Side-chain substitutions in a minibinder against TrmO

The target was the tRNA (N6-threonylcarbamoyladenosine(37)-N6)-methyltransferase TrmO from Thermoproteaceae, or possibly one domain of it: MARRRAEVARRGAVVEVLPQYEEGLRGIEEFSHVIIIAHLHKHRGRPLVVRPKRIEGAPEVGVFSTDSPDRPNPIGITIARLLKREGRLLYVEGVDLFNGTPVLDIKGFSPKRCPASAAAPWWAD

The starting design was an 82-residue minibinder: SEAEAFIEDMRTRLRAAQEDRDEESERRINRLLASVREGLEDEPGARMVGLDIGGFSEAQVKALAEAALKNGYSLVLRFDAN

The site comprised two stretches of exposed target backbone and their surroundings. The binder's first strand paired with target residues Asn99 to Val103, and its second ran along Gly12 to Leu18. Its second helix lay near the target's His39, Lys42 and Arg44, and its third near Glu16 and Pro19.

All structures were computed, and every statement about binding came from a prediction, not a measurement. Each step modified the incumbent, the best design up to that point. Throughout, substituted residues belong to the binder and their contact partners to the target.

The first step changed Ala81, a loop residue resting against Arg10, to Glu. With glutamate in place, the target was predicted to be engaged less well than by the starting design. No reliable binding arrangement emerged, so it was unclear why an acid near an arginine did not help.

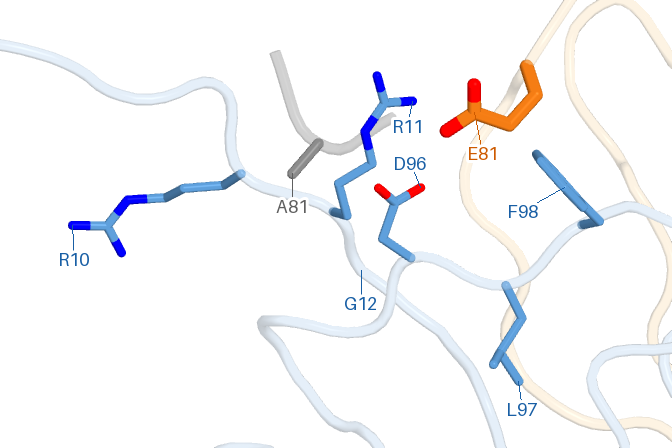
Ala81 to Glu is overlaid on the earlier pose near target Arg10 and Arg11, with the old side chain gray, the new one orange and target residues blue. The close-ups each come from a single predicted structure, whose polar contacts are dashed; some don't hold up in repeat predictions, and the text doesn't count them.

The next step combined Asp52 to Gln, in the first strand, with Ala65 to Phe, in the third helix. Asp52 had a backbone hydrogen bond to Asn99, while Ala65 only grazed Glu16. When both were applied, predicted binding fell steeply. The binder could not be placed with confidence, and neither substitution could be blamed individually.

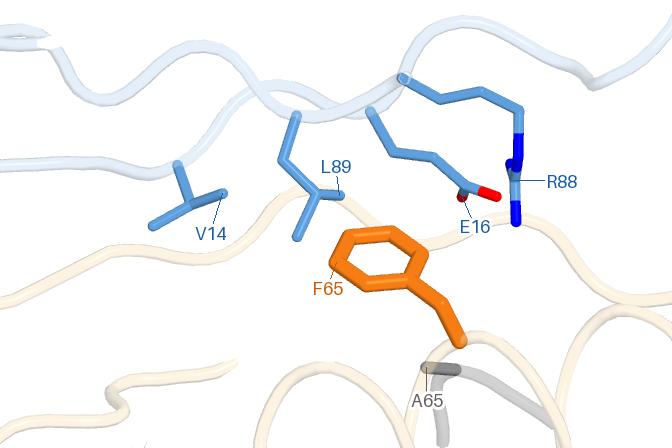
Ala65 to Phe is shown with target Val14, Glu16, Arg88 and Leu89.

Ser35, which hydrogen-bonded to Lys42 and lay against Asn99 from the second helix, was changed to Tyr. On its introduction, modelled binding declined sharply. There was no dependable structure to inspect, but an aromatic ring may have been too large for the space beside this target loop.

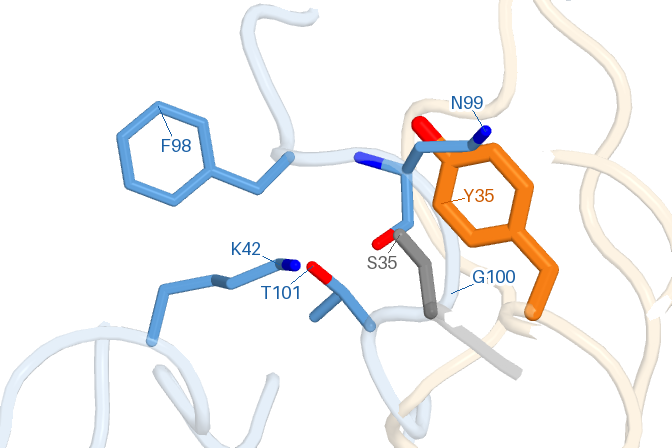
Ser35 to Tyr is overlaid on the earlier pose near target Lys42 and Asn99.

Gly50, in the first strand, was then changed to Val. The glycine had made backbone hydrogen bonds with Gly100 and Thr101. With valine present, predicted engagement was far better, and the variant became the incumbent. Val50 kept those bonds and added packing against Leu97 and Thr101. Elsewhere, binder Glu38 gained contact with His41 and a salt bridge to Arg44, binder Arg78 bonded to the Val95 backbone, and binder Val76 lost contact with Val103. Valine probably both filled a hydrophobic gap and steadied the strand, since β-branched residues favor an extended backbone.

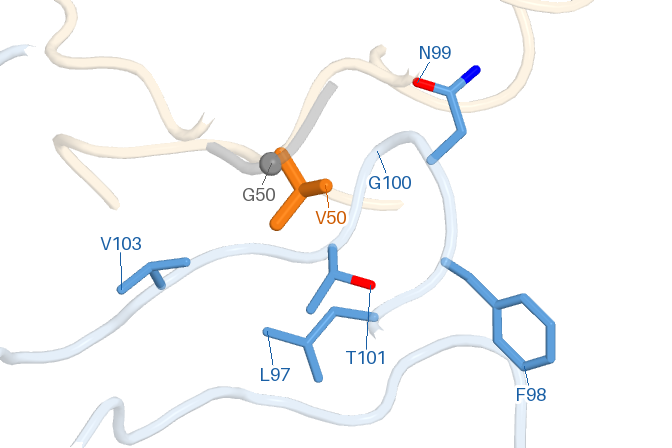
Gly50 to Val is shown with target Leu97, Gly100 and Thr101.

Val49 to Leu and Ser74 to Leu altered both strands at once. Val49 had rested on Gly100, and Ser74 had touched Val17 and hydrogen-bonded to the Leu18 backbone. Applying the pair greatly reduced computed binding and left the complex uncertain. Leucine cannot supply serine's side-chain hydrogen bond and lacks valine's β-branch, so either change might have mattered.

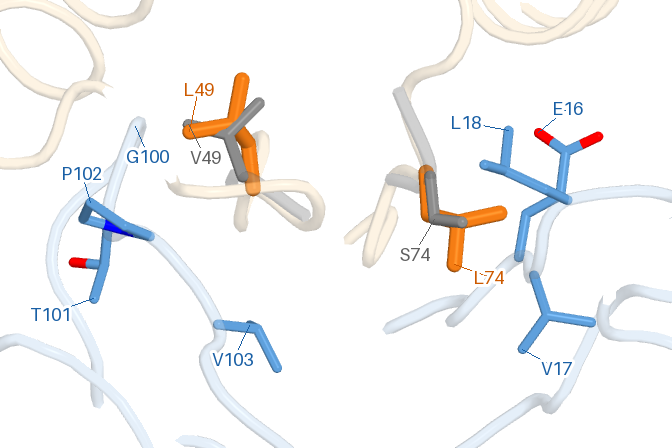
Val49 to Leu and Ser74 to Leu are shown with target Val17, Leu18 and Gly100.

Leu75, whose backbone paired with Glu16 from the second strand, was changed to Phe. When this was introduced into the incumbent, predicted binding dropped heavily. No trustworthy pose was obtained. Phenylalanine can make the same backbone bonds, so its ring may instead have disturbed the packing that positioned the strand.

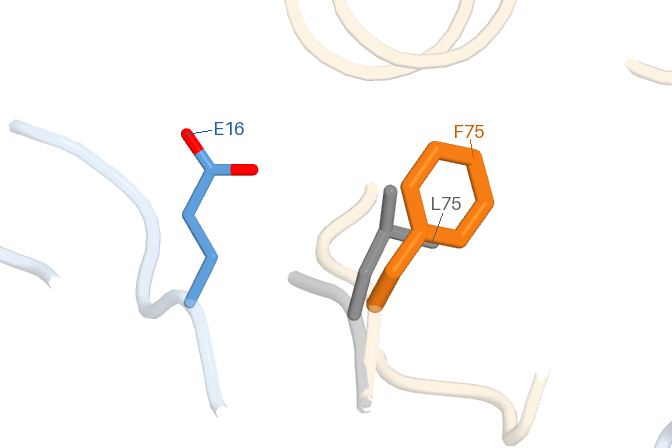
Leu75 to Phe is shown opposite target Glu16.

Asp42 to Ser replaced a second-helix residue that leaned on His41 and formed a salt bridge with Arg44. With serine in place, the target was engaged better in the prediction, and the substitution was carried forward. Ser42 only brushed His39, His41 and Pro102, so the contacts did not explain the gain. One possibility was relief of charge crowding with the binder's own Glu38 and Glu43.

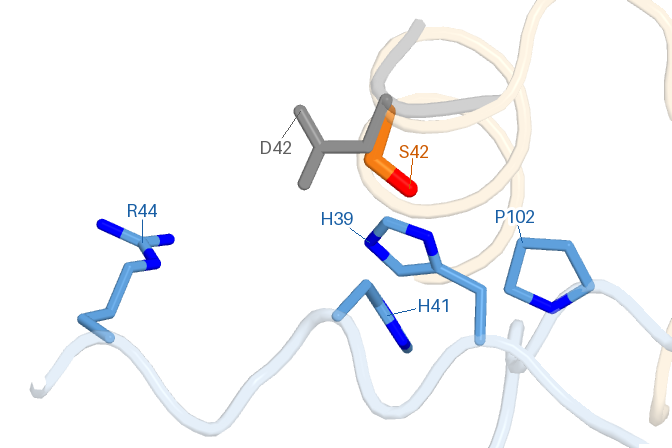
Asp42 to Ser is shown with target His39, His41, Arg44 and Pro102.

Tyr73 to Ile was next combined with Leu75 to Phe. Tyr73, in a loop, had scarcely reached Leu18, and Leu75 still paired with Glu16. Once both were applied, expected binding went far down, with no credible arrangement of the chains. Phe75 had caused a large loss alone, and Ile73 evidently did not rescue it.

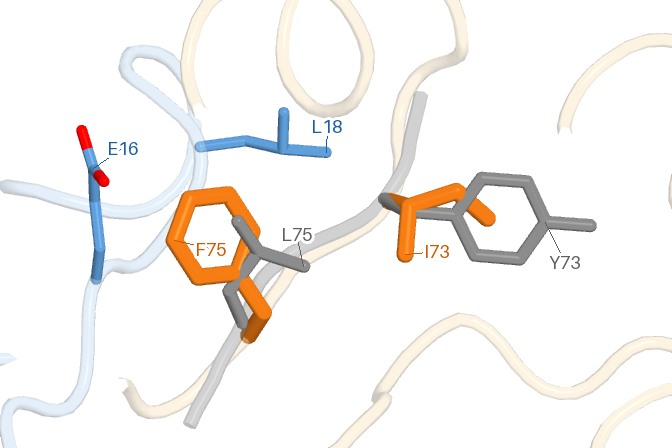
Tyr73 to Ile and Leu75 to Phe are overlaid on the earlier pose beside target Glu16 and Leu18.

Leu32 to Phe, in the second helix, accompanied Leu51 to Tyr, in the first strand. Both leucines had been in marginal contact with Asn99. When the aromatic residues were introduced, modelled binding declined severely. The binder's position was unresolved; one or both rings might have disrupted its internal packing.

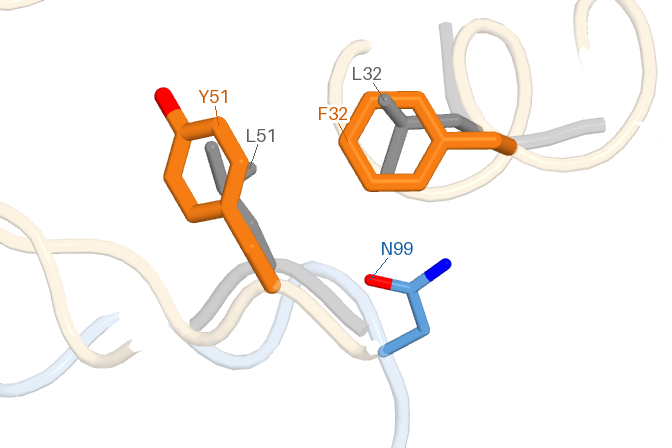
Leu32 to Phe and Leu51 to Tyr are shown near target Asn99.

Glu43 to Ala shortened a loop residue that hydrogen-bonded to His39 and lay across Pro102 and Leu104. With alanine there, predicted engagement was worse than the incumbent's. Ala43 touched His39 and Pro102 but lost the hydrogen bond and the Leu104 contact. Binder Ser42 took up a bond to His39, which apparently did not make up for glutamate's reach.

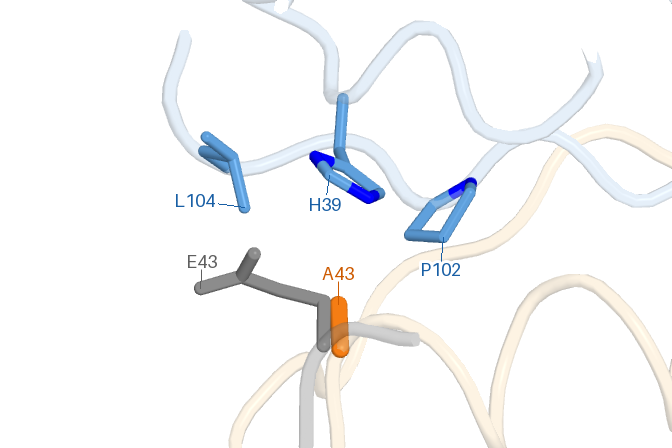
Glu43 to Ala is shown with target His39, Pro102 and Leu104.

The same Glu43, with its bond to His39, was changed to His, together with Ala68 to Tyr at a third-helix position that skimmed Leu18. Applying them lowered computed binding by a wide margin, and no firm pose resulted. Losing the glutamate plausibly contributed, as in the preceding step, but the tyrosine's share was unknown.

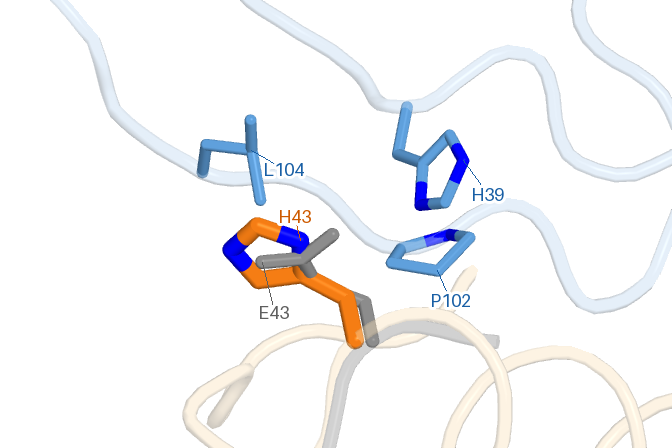
Glu43 to His is shown beside target His39, Pro102 and Leu104.

Glu38 to Arg was paired with Leu75 to Glu. From the second helix, Glu38 had contacted His41 and formed salt bridges with Lys42 and Arg44, while Leu75 shared backbone bonding with Glu16. When the pair entered the incumbent, predicted binding deteriorated greatly. The geometry was uncertain and the effects inseparable, although each substitution risked repulsion from like charges on the target, and Glu75 also removed a hydrophobic side chain.

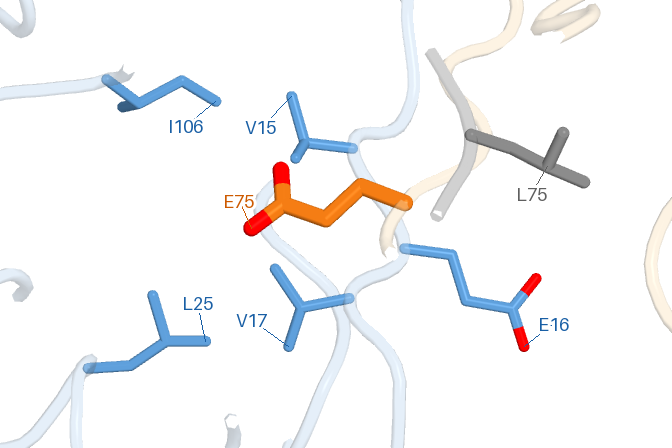
Leu75 to Glu is overlaid on the earlier pose near target Val15, Glu16 and Val17.

Val76, which sat against Val15 from the second strand, was changed to Phe. With the ring in place, the target was predicted to be held less well. Phe76 nevertheless kept Val15 and reached Ala13, Ile36, Val95 and Val103. The wider contact did not account for the loss, though fitting the ring may have strained the strand pairing.

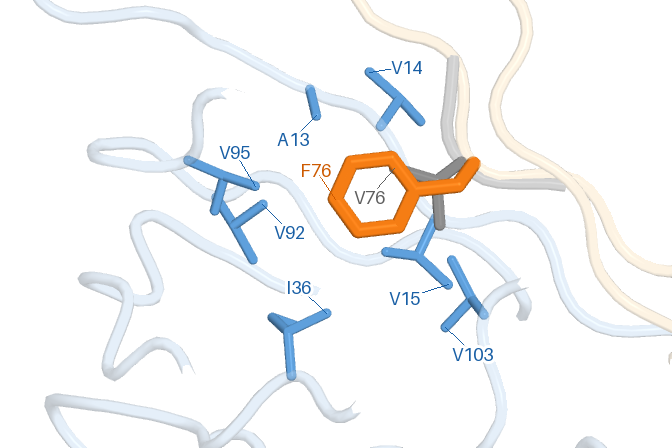
Val76 to Phe is shown among target Ala13, Val15, Ile36, Val95 and Val103.

Further along that strand, Arg78 was changed to Leu. The arginine had touched Val95 and hydrogen-bonded to the Leu97 backbone, with its charge close to Arg11. When leucine was substituted, computed binding went up, giving a new incumbent. Leu78 packed against Arg11 and Val95, and binder residues Asp52 and Asp80 both gained salt bridges to Arg11. Removing the competing positive charge probably let that target arginine settle against the binder.

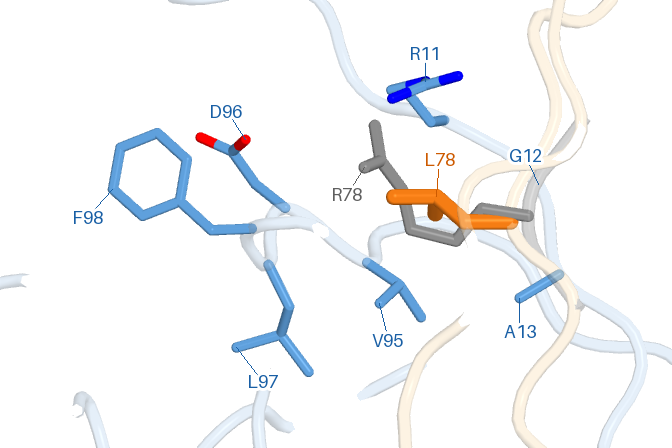
Arg78 to Leu is shown with target Arg11, Val95 and Leu97.

Asp80, the second-strand residue now paired with Arg11, was changed to Gln. On its introduction, predicted binding held roughly steady, and the incumbent was retained. Gln80 made only glancing contact with Arg11. This salt bridge therefore seemed dispensable, perhaps because binder Asp52 also offered a countercharge.

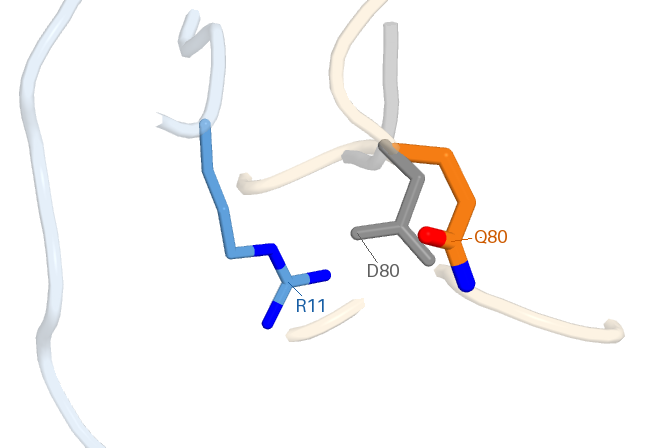
Asp80 to Gln is shown beside target Arg11.

Ser35, which by this stage simply rested on Asn99, was changed to Asp. With aspartate in place, modelled engagement was about as good as the incumbent's, and serine stayed. Asp35 touched Lys42 and Asn99, forming a salt bridge with the former and a hydrogen bond with the latter, and binder Leu32 gained a backbone bond to Asn99. The cost of taking these polar groups out of water may have offset the new bonds.

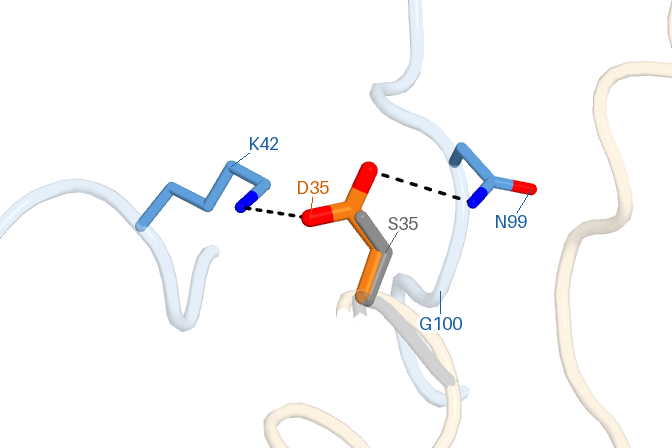
Ser35 to Asp is shown with target Lys42, Asn99 and Gly100.

Val36 to Ala and Leu78 to Ala were made together. Val36, in the second helix, had lightly touched Gly100, whereas Leu78 lay against Arg11 and Val95. Applying both cut expected binding substantially. Ala36 kept its faint contact, but Ala78 lost leucine's partners and merely grazed Gly12 and Ala13. This suggested a need for packing at position 78, although a loss of internal support from Val36 could not be excluded.

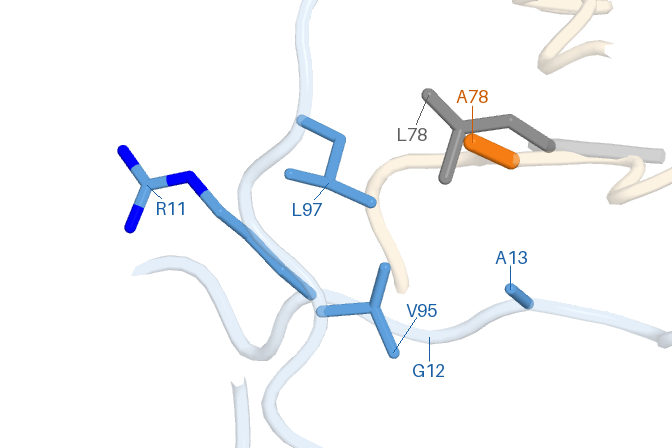
Leu78 to Ala is shown with target Arg11, Gly12, Ala13 and Val95.

Gly54 to Ser was combined with Ala65 to Arg. Gly54, in a loop, had no consistent target partner, and Ala65 just reached Glu16. When they were introduced, predicted binding improved, and both were kept. Ser54 hydrogen-bonded to Arg11, while Arg65 formed a salt bridge with Glu16 despite lying near the target's Arg88. Either new interaction, or both, could have supplied the gain.

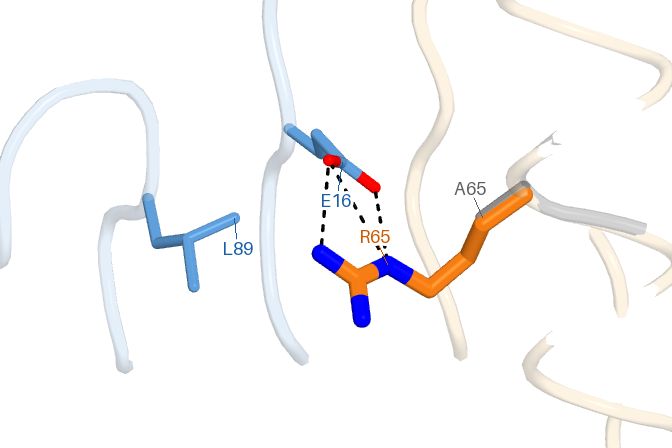
Ala65 to Arg is shown with target Glu16 and Leu89.

The best design of the series carried Gly50 to Val, Asp42 to Ser, Arg78 to Leu, Gly54 to Ser and Ala65 to Arg. It had a confidently modelled interface and ranked far above the start in predicted binding. Its sequence was: SEAEAFIEDMRTRLRAAQEDRDEESERRINRLLASVREGLESEPGARMVVLDISGFSEAQVKALREAALKNGYSLVLLFDAN

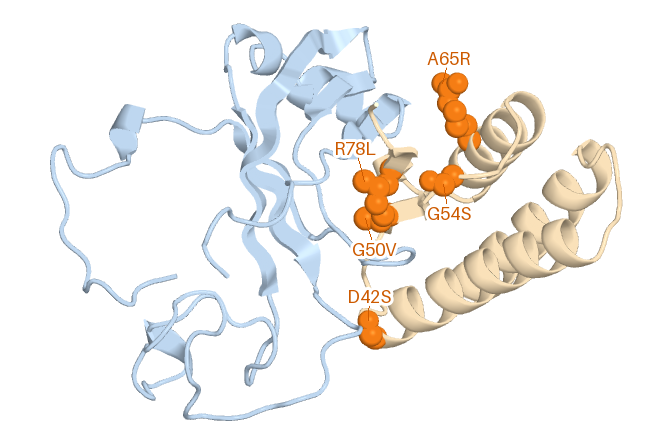
The whole complex is shown with the target pale blue, the binder pale orange and side chains differing from the start as orange spheres.

Taken together, the predictions favored a binder that paired its strands with the target backbone, through positions 48 and 50 on one side and 75, 77 and 79 on the other. They preferred moderately sized hydrophobic side chains along these strands: valine at 50 against target Leu97 and Thr101, leucine at 75, valine at 76, and leucine at 78 against target Arg11 and Val95. Around the strands, they favored glutamate at 43 for target His39 and serine over aspartate at 42. The best design also matched target charges, setting Glu38 against Lys42 and Arg44, Asp52 and Ser54 against Arg11, and Arg65 against Glu16, although none of these was tested alone.

The predictions disfavored aromatic residues at binder positions 35, 75 and 76, glycine at 50, arginine at 78 and glutamate at 81. Salt bridges from positions 35 and 80 made little difference, so added contacts alone were a poor guide to predicted binding.